The target is a DSBA oxidoreductase from Bacteroidota.

Target sequence: MSLKPAVSKTDHIQGKKDSDIVIVEYGDYQCPYCGAAYPVLKEMMKKYGSKIQFVFRNFPLSEMHQYARPAAIAAEAAALQGKFWEMHDAIYENQEYLSEAFLLELAEKLELDPHQFNTDIKKLEVATKIDSDFESGIMSGVNGTPSLFVNGRKFNGSPEDLLQLMSEIAK

Starting nanobody (VHH), numbered sequentially along the chain: EVQLVESGGGLVQPGGSLTLSCAASGFDGTFQVQAWYRQAPGKKRELVAFILSDGMIVYMDSVKGRFTISRDNAKNSVYLQMNSLRAEDTAVYYCAALPSNSAWMSWGQGTLVTVSS

Predicted complex (target, then binder):
Amino acid sequence: MSLKPAVSKTDHIQGKKDSDIVIVEYGDYQCPYCGAAYPVLKEMMKKYGSKIQFVFRNFPLSEMHQYARPAAIAAEAAALQGKFWEMHDAIYENQEYLSEAFLLELAEKLELDPHQFNTDIKKLEVATKIDSDFESGIMSGVNGTPSLFVNGRKFNGSPEDLLQLMSEIAK
Amino acid sequence: EVQLVESGGGLVQPGGSLTLSCAASGFDGTFQVQAWYRQAPGKKRELVAFILSDGMIVYMDSVKGRFTISRDNAKNSVYLQMNSLRAEDTAVYYCAALPSNSAWMSWGQGTLVTVSS
Repeated sequence: MSLKPAVSKTDHIQGKKDSDIVIVEYGDYQCPYCGAAYPVLKEMMKKYGSKIQFVFRNFPLSEMHQYARPAAIAAEAAALQGKFWEMHDAIYENQEYLSEAFLLELAEKLELDPHQFNTDIKKLEVATKIDSDFESGIMSGVNGTPSLFVNGRKFNGSPEDLLQLMSEIAK
Repeated sequence: EVQLVESGGGLVQPGGSLTLSCAASGFDGTFQVQAWYRQAPGKKRELVAFILSDGMIVYMDSVKGRFTISRDNAKNSVYLQMNSLRAEDTAVYYCAALPSNSAWMSWGQGTLVTVSS
């Protein structure tokens, strides 16, 4: 299966925005496997991020994980104040404490405007972004979380295998 | 452990119709996603259609207006009605589903549909 749609300006991108190496993660903020992948992918971006375009797309397993969708909403609401990656990181670094109250605490710690944040978590555009990401995951053949794509092709290795691959091709 | 079994594949002439069925067993809960995929010879597997737990349905453009996905929760089954079949619809068709108790999609073994005169 190929990535559908391709990365666009509506995606959350970090690293080198015009890179020949494009990595997309479909993830669930409450998934333990995504939590385990996070430090490996963070190390990858620390070492090779100047050569990599990294994208995160939401794939909340909302029937299994009661806080997966609330966490996705918090990250997308933070994106509306320019702090998507800060909230994304804070959520995974504190994955064991997820609750709706805790997500509000993270927003305060990141110095988001609390009135705007409480408004933004209810916005249709936030819900639509998450639903669009989820649908794109189904279209792209996501089997579960995390799912990783390299240059639009599903990567069947572990996050550690991806780190090793980047050490070889990202100079 | 959920098991998915497809049936209803076969040989059909262009313009013909088939109904594919997918029966789920070994699981008595809900599915967040129920989907049909297909893989033509020498091609990558592609989505055909899916239905979400809330009833939202999406079709790929190549099958819109010709195919219909439906489900019968009482029979724990998903269907794909395929009309106006074309040679390019020839593929192995796979049922897939995401059970509410799993982080991973389950897949059937596939059923072959051949559209040929």

All structures and effects on binding described here are computational predictions, not measurements.

## Variant 1: S102→T

The S102→T variant is predicted to bind more weakly than the starting design. S102, in CDR3, only grazes target M64, yet with threonine the nanobody has no reliable pose. So slight a contact does not explain the loss, though the loop may tolerate a β-branched residue poorly. Serine stays.

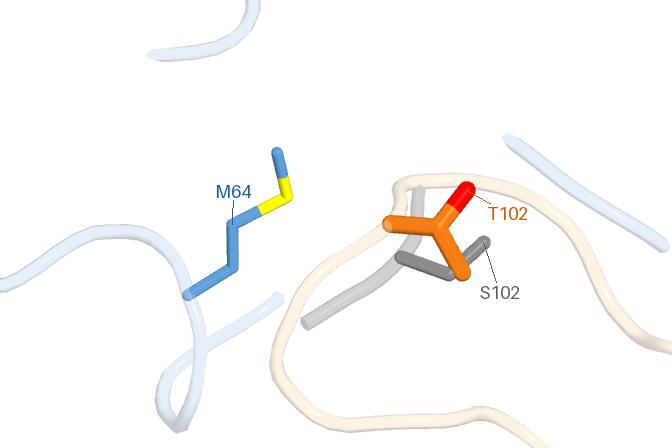
S102→T beside target M64, with the old side chain in gray, the new one in orange and the target in blue. Here and below, any dashes link polar atoms that lie close in one sampled model; the text goes by what most predictions agree on, which may be fewer bonds.

## Variant 2: M105→F

The prediction places M105→F far above the starting design. In CDR3, M105 rests against target N143 and shares a backbone hydrogen bond with it. Phenylalanine keeps both interactions and also reaches target F59. The added aromatic packing probably outweighs the loss of a hydrogen bond between binder T30 and target E63. F105 is carried forward.

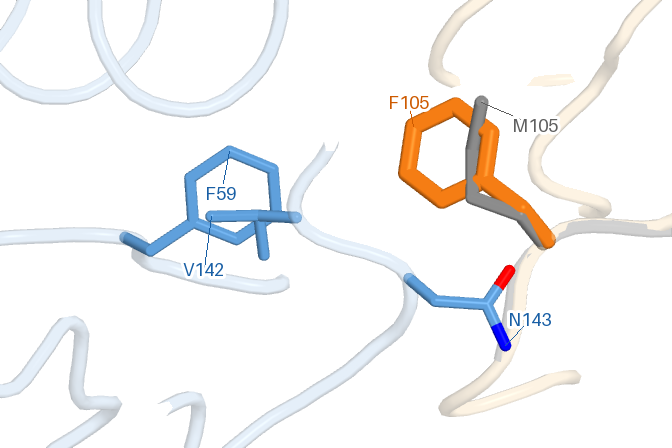
M105→F with target F59, V142 and N143.

## Variant 3: V33→E

The model says V33→E greatly weakens the interface relative to the best design so far. V33, in CDR1, lies against F134 and I138 on a target helix, and the glutamate variant cannot be placed with confidence. Burying a carboxylate against those hydrophobic side chains is the likely cost. Valine stays.

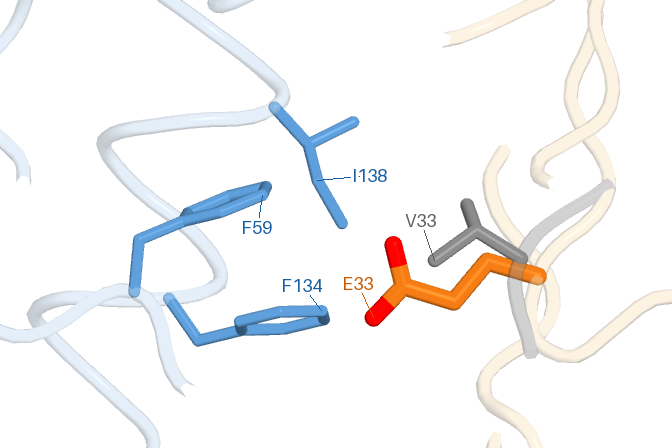
V33→E laid onto the earlier design's pose, with target F59, F134 and I138.

## Variant 4: V33→I

If the binder takes on V33→I, its engagement with the target will likely be impaired. Isoleucine still meets target F134 and I138, and binder L52 now leans on F134, but binder F105 loses target F59. The chemistry is suitable, so the extra bulk may be disturbing the neighboring packing. V33 is retained.

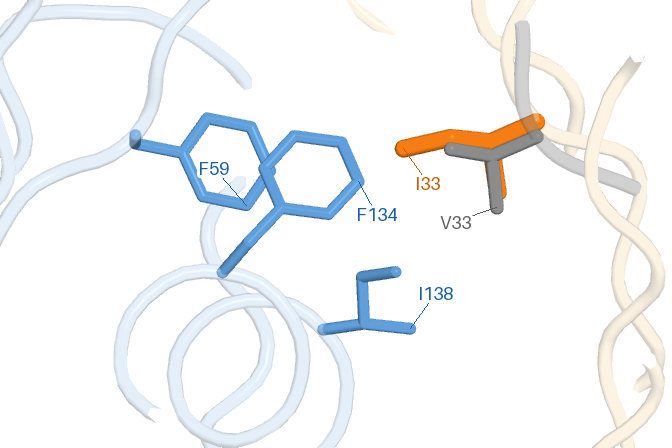
V33→I with target F59, F134 and I138.

## Variant 5: N101→V

For N101→V, the model expects binding to hold about level. Either residue at this CDR3 position only brushes target M64, which suggests that the side chain contributes little. The substitution is not carried forward.

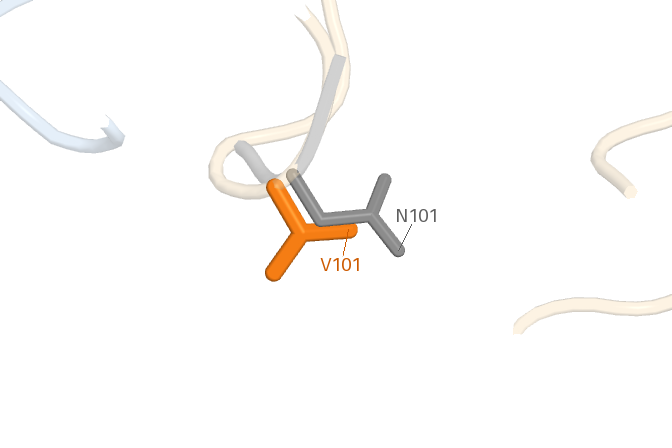
N101→V, with no target residue near enough to be drawn.

## Variant 6: Q32→L and L52→T

Set against the best design so far, the variant with Q32→L and L52→T is a far weaker predicted binder. Q32, in CDR1, hydrogen-bonds to the target backbone at P60 and S62 and to the S62 side chain, while lying against L61, E63 and F134. Binder L52, in CDR2, only skims target F134 and I138.

The variant has no dependable pose. Leucine cannot make glutamine's hydrogen bonds, a plausible cause, but the two effects are not separated here. Neither substitution is kept.

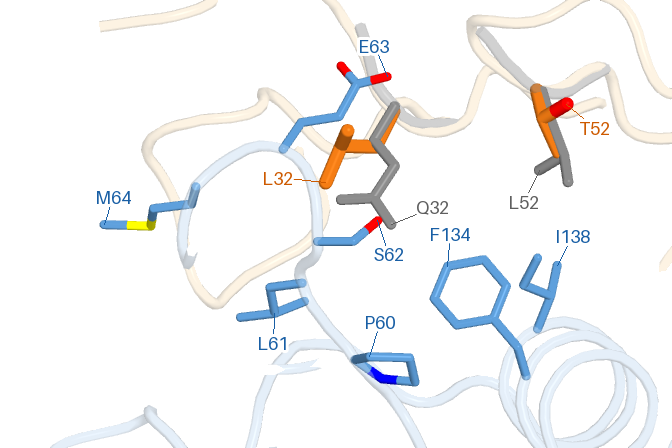
Q32→L and L52→T laid onto the earlier design's pose, with target P60 through M64, F134 and I138.

## Variant 7: Q32→M

The calculation puts Q32→M far below the best design so far. Methionine has roughly glutamine's reach but lacks the amide that bonds to target P60 and S62, and again no convincing pose emerges. Since binder L52 is unchanged, replacing Q32 is enough to do the damage, probably through those hydrogen bonds. Glutamine stays.

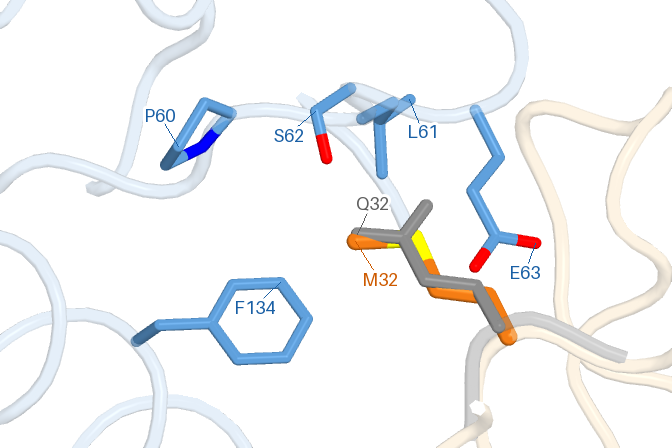
Q32→M with target P60, L61, S62, E63 and F134.

## Variant 8: F105→V

According to the model, F105→V severely weakens the interface. Phenylalanine spans target F59 and N143, whereas with valine the nanobody's placement becomes uncertain. A short, branched side chain presumably cannot fill the same space, however hydrophobic it is. F105 remains.

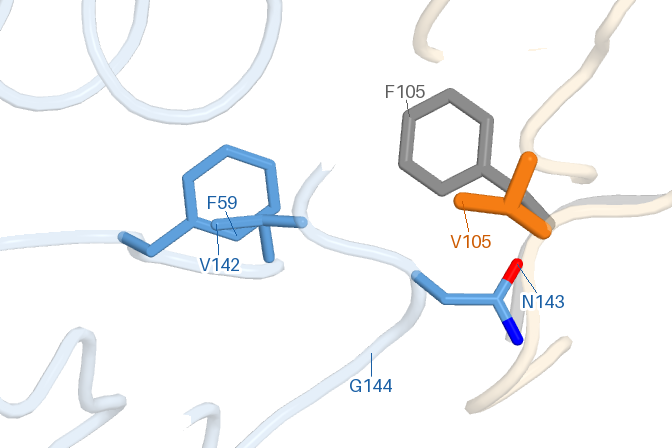
F105→V laid onto the earlier design's pose, with target F59, V142, N143 and G144.

## Variant 9: V58→H and N101→K

With V58→H and N101→K together, engagement will likely be enhanced. In CDR2, position 58 trades a glancing contact with target E135 for one with M139, while position 101 stays at the fringe of target M64. Binder F105 also gains packing against target V142. These small shifts do not clearly explain the gain, and neither substitution can take sole credit. Both are carried forward.

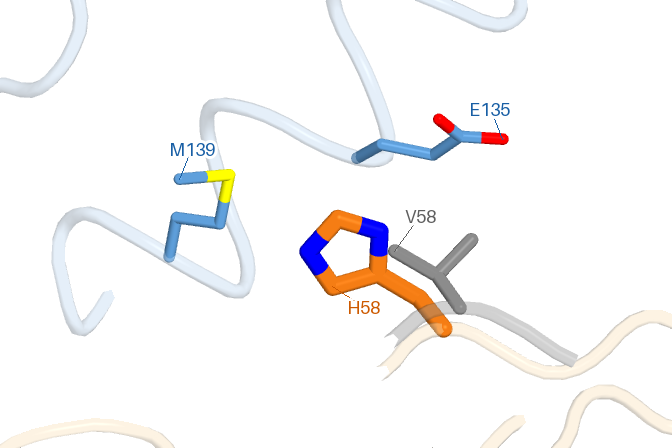
V58→H with target E135 and M139.

## Variant 10: M56→K

For M56→K, binding is expected to rise. M56, in CDR2, already lies against E135 on the target helix. Lysine preserves that packing and adds a salt bridge to the same glutamate, so the gain probably comes from pairing a similarly long side chain with a complementary charge. K56 joins the best design so far.

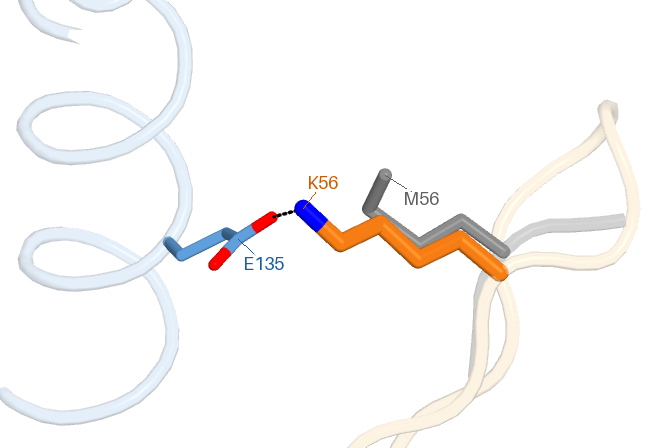
M56→K with target E135.

## Variant 11: F105→W

The F105→W variant is modelled as a much weaker binder than the best design so far. F105 contacts target F59, V142 and N143. Tryptophan instead lies against I138 and N143 and hydrogen-bonds to the V142 backbone. The backbone pairing with target N143 disappears, as does binder W107's hydrogen bond to that residue. The larger ring seems not to fit the same seat, and phenylalanine stays.

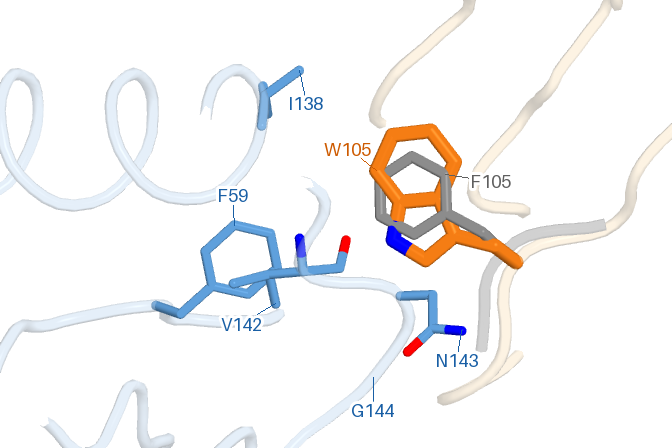
F105→W with target F59, I138, V142, N143 and G144.

## Variant 12: T30→A and F50→P

The prediction ranks T30→A with F50→P far below the best design so far. In CDR1, T30 has only a marginal contact with target E63, and alanine makes no stable one. In CDR2, F50 covers target E135 and I138, whereas proline scarcely reaches I138. Binder K56 also loses its salt bridge, and binder S100 its hydrogen bond to target E63.

Removing the ring and constraining the backbone with proline looks the more damaging change, though it is not tested alone. Both are dropped.

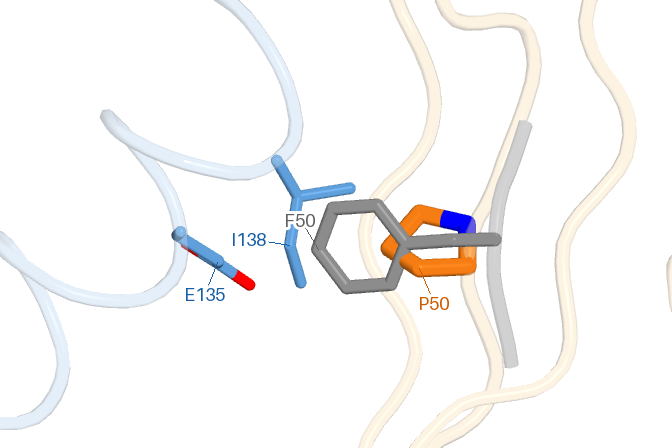
F50→P with target E135 and I138.

## Variant 13: F105→A

The model has F105→A weakening the interface sharply. Alanine keeps the contact and backbone hydrogen bond with target N143 but gives up F59 and V142, and binder W107 loses its bond to N143. Backbone pairing apparently cannot make up for the missing ring, so F105 is retained.

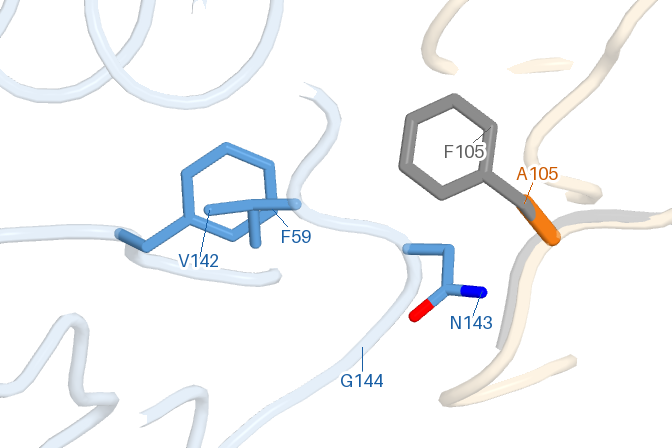
F105→A with target F59, V142, N143 and G144.

## Variant 14: F31→K

If the binder takes on F31→K, engagement will likely be badly impaired. F31, in CDR1, makes only a faint contact with target E63, yet the lysine variant has no trustworthy pose. The contacts do not account for this; the ring may help shape the loop that presents Q32 and V33. F31 stays.

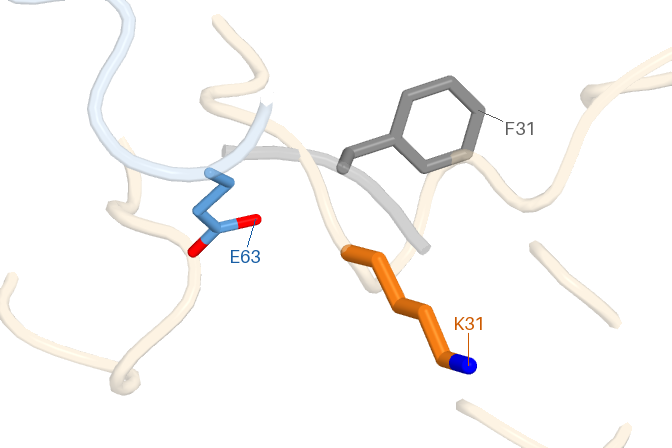
F31→K laid onto the earlier design's pose, with target E63.

## Variant 15: K101→N and A103→W

For K101→N with A103→W, the model expects binding to rise. Position 101 returns to asparagine and still just brushes target M64. Nearby in CDR3, A103 sits loosely by target L61, M64 and N143 through T145. Tryptophan packs against target C31, P32, Y33, L61 and M64, hydrogen-bonds to H65 and pairs its backbone with that of T145.

Around it, binder W104 trades target N143 for Y33, binder T30 regains its bond to target E63, and binder S100 loses hydrogen bonds to target E63 and M64. Filling underused space with the indole is the likeliest source of the gain, although no variant isolates it. Both substitutions are carried forward.

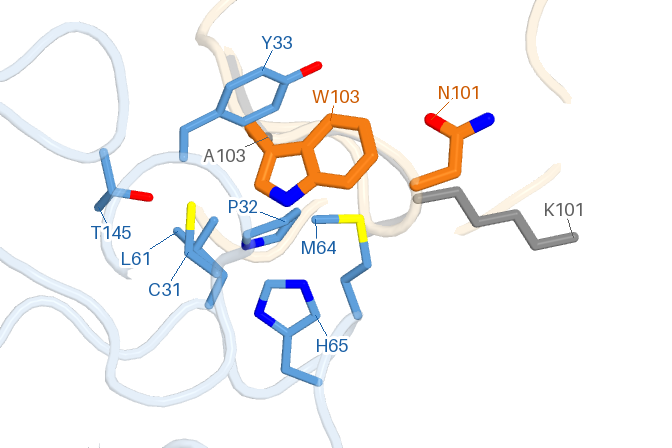
A103→W and K101→N with target C31, P32, Y33, L61, M64, H65 and T145.

## Variant 16: F105→T

Compared with the best design so far, the F105→T variant is predicted to bind far more weakly. Threonine holds on to target N143, backbone bond included, but loses F59 and V142. Hydrogen bonds from binder T30 to target E63 and from binder W103 to target T145 also go. Like alanine and valine, threonine is probably too small, and it is not kept.

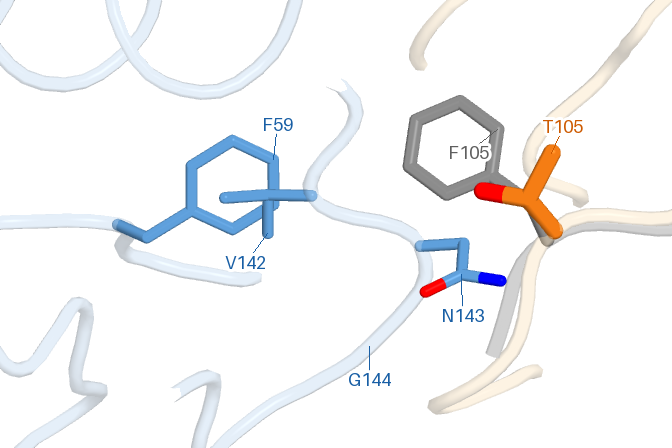
F105→T with target F59, V142, N143 and G144.

## What the predictions favor

The best design overall is variant 15, which differs from the start by M56→K, V58→H, A103→W and M105→F. It is predicted to bind far better than the start, with a confidently modelled interface.

Its sequence: EVQLVESGGGLVQPGGSLTLSCAASGFDGTFQVQAWYRQAPGKKRELVAFILSDGKIHYMDSVKGRFTISRDNAKNSVYLQMNSLRAEDTAVYYCAALPSNSWWFSWGQGTLVTVSS

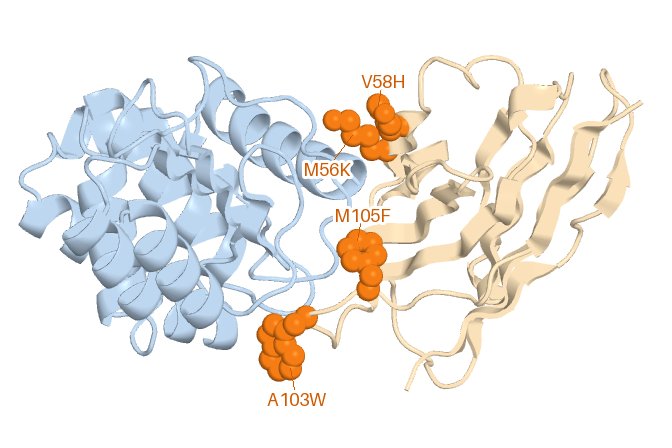
The whole final complex, with the target in pale blue, the binder in pale orange and side chains that differ from the start as orange spheres.

Against the target's loops, the predictions favor well-fitted aromatics and precise polar contacts. Binder position 105 does best with phenylalanine, which reaches target F59 and V142 while keeping the backbone paired with N143. The best design also has tryptophan at 103, spanning target C31 through Y33, L61 and M64, and glutamine at 32, bonding to target P60 and S62.

Along the target helix, they favor a compact valine at binder position 33 against F134 and I138, phenylalanine at 50 over E135 and I138, and lysine at 56 to pair with E135. Binder H58 rests on target M139, though its own contribution is unresolved, and position 101 appears permissive.

The predictions argue against small residues or tryptophan at binder position 105, negative charge or extra bulk at 33, hydrophobic replacements at 32 and, probably, proline at 50. They also disfavor F31→K and S102→T, so a residue that makes little contact with the target is not necessarily free to change.